# An antibody Fv against a ribbon-helix-helix protein

The target, a ribbon-helix-helix domain-containing protein from Alphaproteobacteria: MPGPVKRSVMIAGHSTSISLEPPFWDALVAAARAEDIPLNALVAQIDADRVLDPDPPNLASAIRVWLFERACRSQ

The starting Fv: VH: QVQLVQSGAEVKKPGASVKVSCKAFGYTFTDSSIHWVRQAPGQGLEWVGWIMIEEGHTNYAQKFQGRVTMTRDTSISTAYMELSRLRSDDTAVYYCARAEFGLRWFDIWGQGTMVTVSS VL: DIQMTQSPSSVSASVGDRVTIACRASESIIFGVNWYQQRPGKAPQLLIYAASHLQSGVPSRFSGSGSGTDFTLTINSLQPEDFATYYCQQYRRNPLTFGGGTKLEIK

The two are predicted to dock like this:
């Protein structure tokens, strides 16, 4: 599945729409499971850190970078 | 106005259980998580675990897994931590601390509850 | 588990001094660290989150910096109310872990 898939995630009482390619969705779900945290809690922390950047990326981009850095560390 | 108020000090014998309460004031309790952090006398801070209030999801530090249970009652804006099979090295002040949503920095802390375990 | 090594364990300083407290993580941290102040007999209070961001109401003499494994808290021009114990805390991965603390004492 090469194109992005849109899903809603509840963050801070808001339904937030996120578009990620299926491998990134799978990796995000696996990361949340591996750290034994809910998916929305993981996304909420990524989003909270994202907005602290003076030139913040959009949320989908922040998630992809977070997953990339995570995968690089496992190497 | 925003605050967490904890139950009073407890003295227990080894093998007993303790349940500490943490009542929230001045904010929407269900929009938060509650973390529990303990501090033995003269020692540093140790994370015990947390509960996301709305959905009830919990995660505990491995050393407490099987001995700790975290719950909440949203009707009275109160979180609870129960620690069983107490031993003398569980003697500590137990703090509850709020994080917004699923975040992991603690912006509001309760006053602490001293739990003393003595044989 | 991510270990947080905090140094020094204590420091003696005078009002008006500048103090730097170090915190090192056992592995690189993506989201940084938080810093808490604990006055004797009181609960901790959040000072700095995400390495460098001041919590609301925290005086500007407090600053945080660092990335990767090495983080610092700096207090410029110490005030009497700053004599307390300071803790760093990582939030990259559960279990959340704290540094051992740095006790700041009046000289």

The site is mostly helical. It runs from target Glu35 through the Asp36–Pro38 loop and along the Asn40–Leu52 helix, with further patches at Met10–Ala12 and Trp66–Arg73.

H: and L: mark the antibody's heavy and light chains, each numbered sequentially, and residues without a prefix belong to the target. Each variant is built on and compared with the working design, the best so far. All structures and effects come from computation and interface scoring, not from experiment.

## CDR-L3, CDR-H2 and CDR-L1

What happens with glutamate in place of L:Asn94, which grazes Glu35 and Ile37?

The variant is far inferior by the score. It has no reliable pose, but repulsion between the new carboxylate and Glu35 is a plausible cause.

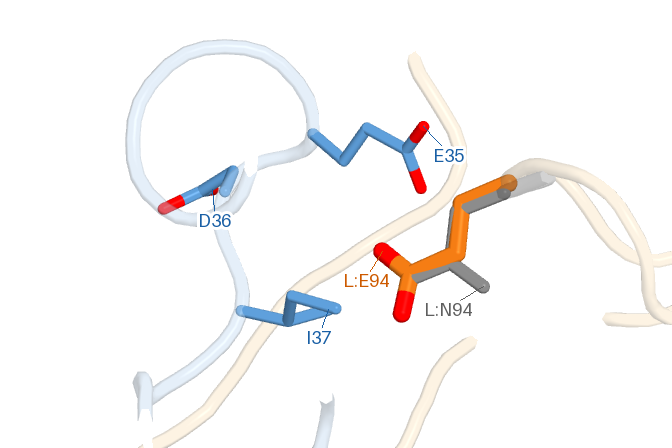
Glutamate (orange) in place of L:Asn94 (gray), laid onto the earlier pose, with target Glu35, Asp36 and Ile37 in blue. These views use one predicted model apiece and draw its polar contacts as dashes; the discussion ignores those that don't recur across predictions.

L:Tyr91 lies against Gln45 and Asp49 and hydrogen-bonds to Asp49. How does asparagine in its place fare?

By the score it is far inferior, and its placement is uncertain. Asparagine can form hydrogen bonds, but probably lacks the reach and packing surface of tyrosine.

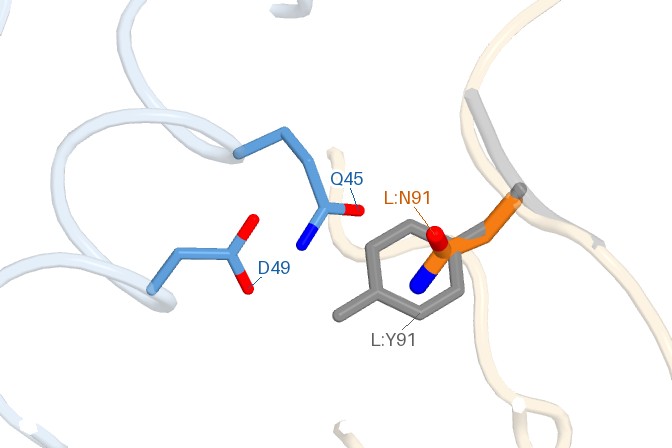
Asparagine in place of L:Tyr91, laid onto the earlier pose, with Gln45 and Asp49.

What about phenylalanine in place of H:His57, which rests on Pro38 and hydrogen-bonds to the Asp36 backbone?

This swap is also far inferior, with no dependable model of the complex. Phenylalanine keeps a flat ring but has no ring nitrogen, which suggests that the hydrogen bond matters.

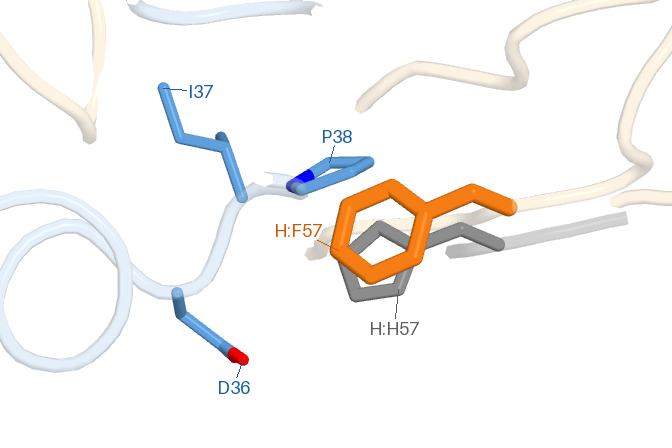
Phenylalanine in place of H:His57, with Asp36, Ile37 and Pro38.

L:Arg92 sits near Arg70 and Arg73, while L:Arg93 touches Glu35 and is also near Arg73. What follows from valine in place of L:Arg92 and serine in place of L:Arg93?

The pair is superior by the score and enters the working design. L:Val92 only brushes Arg73, and L:Ser93 hydrogen-bonds to Glu35. Relief of repulsion between positive charges probably outweighs some lost CDR-L1 packing, though neither swap is tested alone.

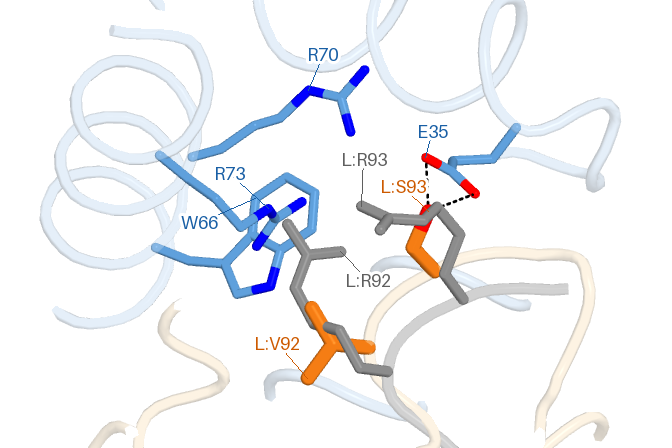
Valine in place of L:Arg92 and serine in place of L:Arg93, with Glu35, Trp66, Arg70 and Arg73.

H:Met52 contacts Pro38 and Ala41, and L:Phe31 contacts Asp49. What do isoleucine in place of H:Met52 and glutamine in place of L:Phe31 do?

The score is about level, so the working design stays. H:Ile52 keeps only Pro38, and L:Gln31 finds no lasting partner. The contacts do not explain why these losses are tolerated.

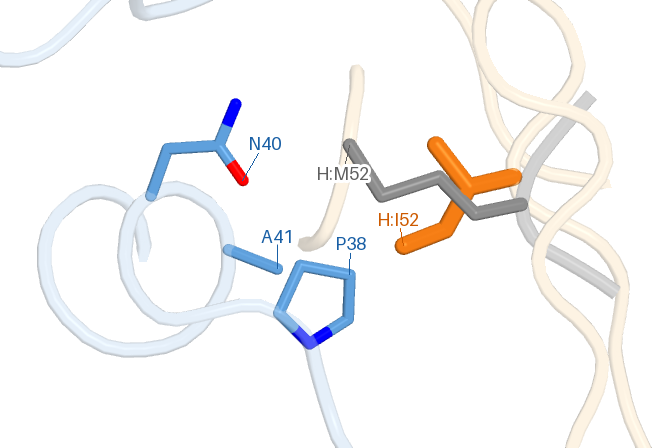
Isoleucine in place of H:Met52, with Pro38, Asn40 and Ala41.

## Around the target's Asn40–Leu52 helix

What is the effect of phenylalanine in place of L:Tyr49, a framework residue lying against Leu52?

The result is inferior by the score. The ring still meets Leu52, and although L:Glu27 stops packing against Arg73, the contacts offer no clear explanation.

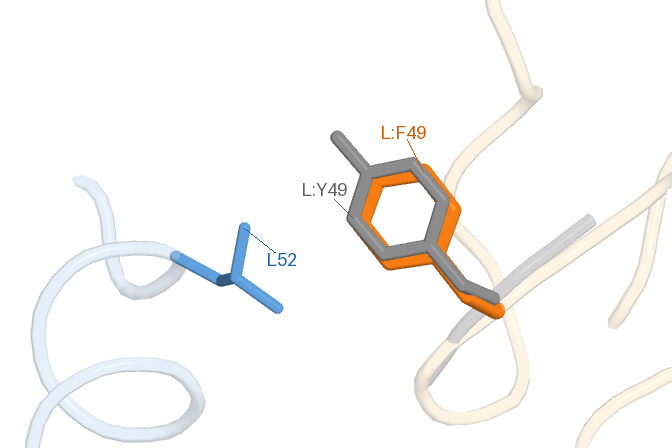
Phenylalanine in place of L:Tyr49, with Leu52.

H:Phe101 touches Ala12, and H:Trp105 covers Ala48 and Leu52. How does a variant with asparagine in place of H:Phe101 and tyrosine in place of H:Trp105 compare?

It is inferior. H:Tyr105 hydrogen-bonds to Gln45 and Asp49, while H:Asn101 merely skims Ala44. The new polar contacts apparently fail to repay the nonpolar packing lost across the two positions.

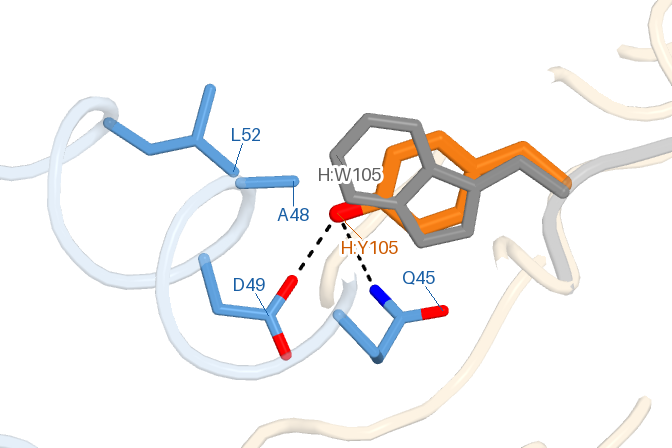
Tyrosine in place of H:Trp105, with Gln45, Ala48, Asp49 and Leu52.

H:Leu103 nestles against Ala44, Gln45 and Ala48, and L:His53 against Leu52. What comes of glycine in place of H:Leu103 with tyrosine in place of L:His53?

The score marks this variant as far inferior, and no pose can be trusted. Glycine may leave a gap over the helix and loosen the loop, but the tyrosine could also contribute.

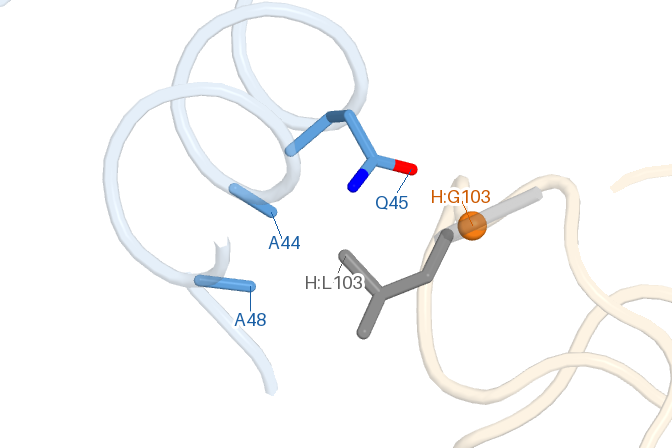
Glycine in place of H:Leu103, laid onto the earlier pose, with Ala44, Gln45 and Ala48.

H:Asn59 hydrogen-bonds to Asp36, and L:Ala50 lightly meets Asp49 and Leu52. What about aspartate in place of H:Asn59 and glutamate in place of L:Ala50?

Together they are far inferior by the score, leaving the pose unresolved. Each puts a negative charge near a target aspartate, so either or both may be repelled.

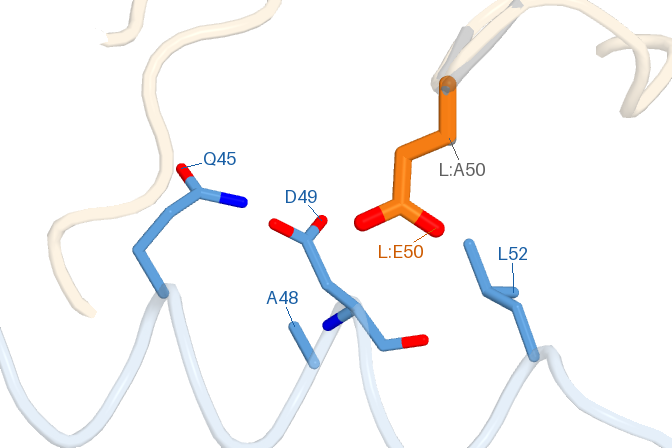
Glutamate in place of L:Ala50, laid onto the earlier pose, with Gln45, Ala48, Asp49 and Leu52.

H:Gly102 grazes Ala41, and the backbone of H:Arg104 hydrogen-bonds to Gln45. What happens with proline in place of H:Gly102 and glycine in place of H:Arg104?

The variant is far inferior and cannot be placed with confidence. Proline restricts a backbone and glycine frees it, so the pair may distort CDR-H3.

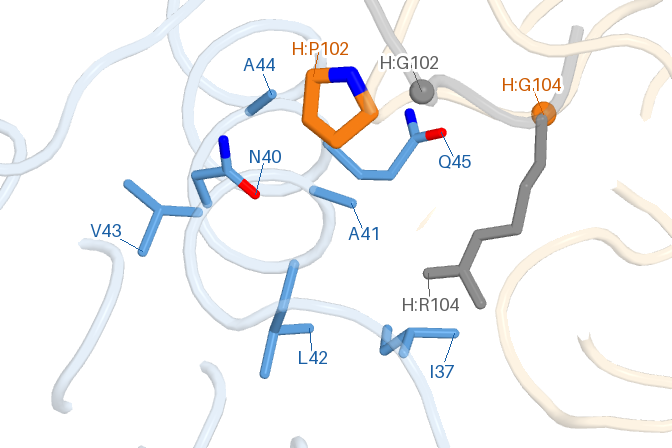
Proline in place of H:Gly102 and glycine in place of H:Arg104, laid onto the earlier pose, with Ile37 and Asn40 through Gln45.

## The two CDR3 loops and their neighbors

L:Tyr49 rests on Leu52, and L:Asn94 now makes backbone-mediated hydrogen bonds with Glu35. How do arginine in place of L:Tyr49 and threonine in place of L:Asn94 fare?

They are superior by the score, and both are carried forward. L:Thr94 keeps those bonds and adds one to the Glu35 side chain, while L:Ser93 loses its own. L:Arg49 scarcely reaches Leu52. The threonine's bond may help, but the two swaps' effects cannot be separated.

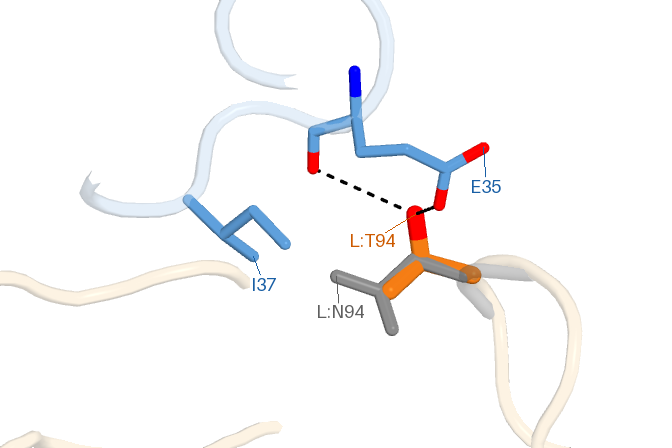
Threonine in place of L:Asn94, with Glu35 and Ile37.

What does glutamine do in place of H:Leu103, which still lies over Ala44, Gln45 and Ala48?

By the score, the swap is inferior. Glutamine only brushes Ala48, and the H:Arg104 backbone loses its bond to Gln45. This alanine-lined surface seems to prefer a nonpolar side chain that fills it, consistent with the earlier glycine variant.

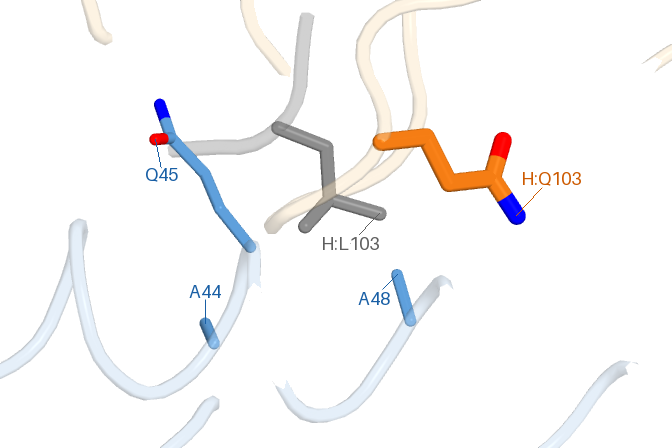
Glutamine in place of H:Leu103, with Ala44, Gln45 and Ala48.

In the working design, H:Phe101 spans Ile11, Ala12, Asn40 and Ala44. What follows from threonine in its place?

A far inferior score results. Threonine retains just a glancing contact with Ala44, as asparagine did earlier. Both are probably too small to bridge these two segments of the target.

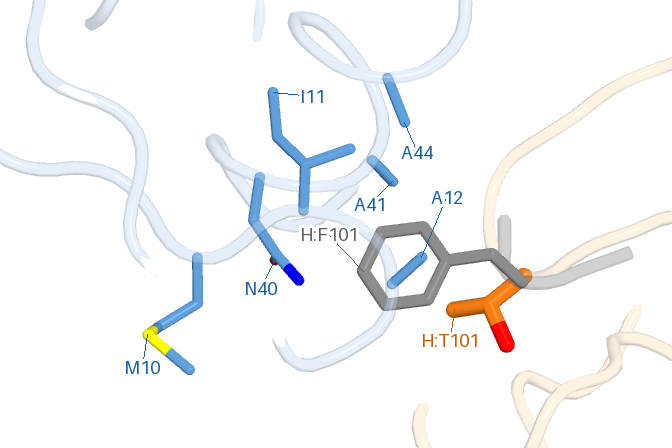
Threonine in place of H:Phe101, with Met10, Ile11, Ala12, Asn40, Ala41 and Ala44.

How about aspartate in place of L:Val92, which has only faint contact with Glu35 and Arg73?

This variant is superior by the score and becomes the working design. L:Asp92 forms a salt bridge with Arg73, the L:Ser28 backbone bonds to that same arginine, and L:Ile30 gains packing against Trp66 and Arg70. The progression from positive to neutral to negative at this position suggests that charge complementarity is at work.

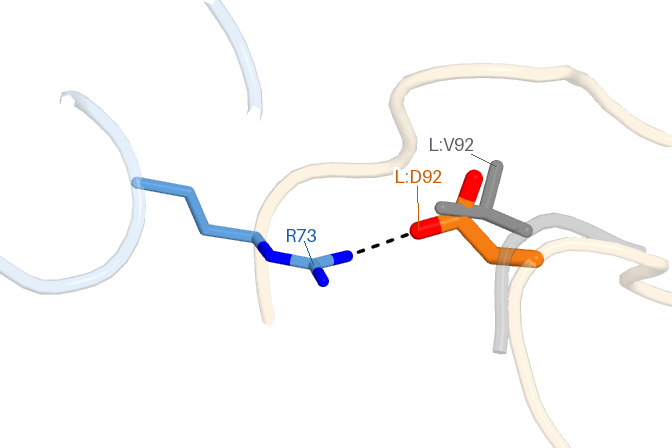
Aspartate in place of L:Val92, with Arg73.

H:Glu100 has no consistent target contact, and L:Ser93 just skims Glu35. What is the effect of tyrosine in place of H:Glu100 and glycine in place of L:Ser93?

The score is essentially unchanged, and neither swap is kept. H:Tyr100 reaches Ala12, and L:Gly93 still skims Glu35. Elsewhere H:Trp105 regains Leu52 while H:Glu55 loses Pro38, so gains and losses may cancel.

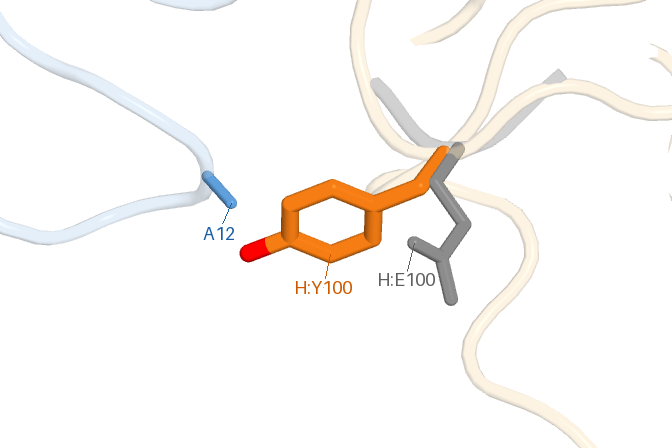
Tyrosine in place of H:Glu100, with Ala12.

## The whole interface

The best design, far superior to the start by the score, is: VH: QVQLVQSGAEVKKPGASVKVSCKAFGYTFTDSSIHWVRQAPGQGLEWVGWIMIEEGHTNYAQKFQGRVTMTRDTSISTAYMELSRLRSDDTAVYYCARAEFGLRWFDIWGQGTMVTVSS VL: DIQMTQSPSSVSASVGDRVTIACRASESIIFGVNWYQQRPGKAPQLLIRAASHLQSGVPSRFSGSGSGTDFTLTINSLQPEDFATYYCQQYDSTPLTFGGGTKLEIK

It carries L:Arg49, L:Asp92, L:Ser93 and L:Thr94 with an unchanged heavy chain, and its interface is predicted with confidence.

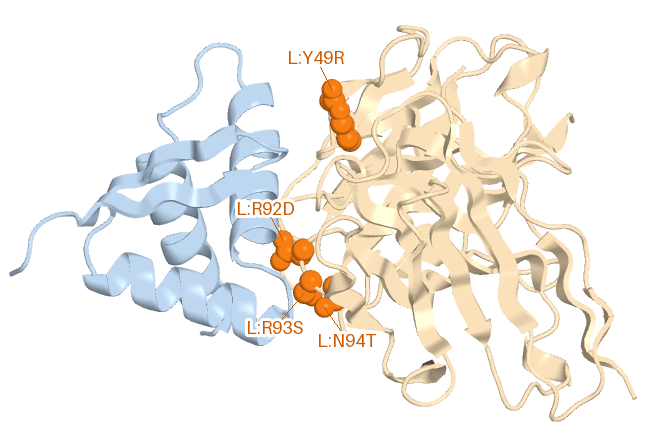
The final complex, with the target pale blue, the binder pale orange and side chains that differ from the start as orange spheres.

The predictions favor a binder that matches the target's local charge. That means an acidic side chain at L:92 facing Arg73, and neutral hydrogen-bonding groups at the acidic spots: L:Thr94 at Glu35, H:His57 and H:Asn59 at Asp36, and L:Tyr91 at Asp49.

They also favor bulky nonpolar side chains in CDR-H3, with H:Phe101 bridging from Ile11 and Ala12 to the helix and H:Leu103 covering Ala44 and Ala48. H:Trp50 against Ile37 and Pro38, and L:Ile30 against Trp66, add further modelled packing. H:52, H:100, L:31 and L:93 appear more tolerant, at least in the pairs tried.

The predictions argue against arginines near Arg70 and Arg73, new carboxylates facing Glu35, Asp36 or Asp49, and a ring without hydrogen-bonding ability at H:57. They likewise disfavor shrinking L:Tyr91 or H:Phe101, making H:103 polar, and pairing proline at H:102 with glycine at H:104.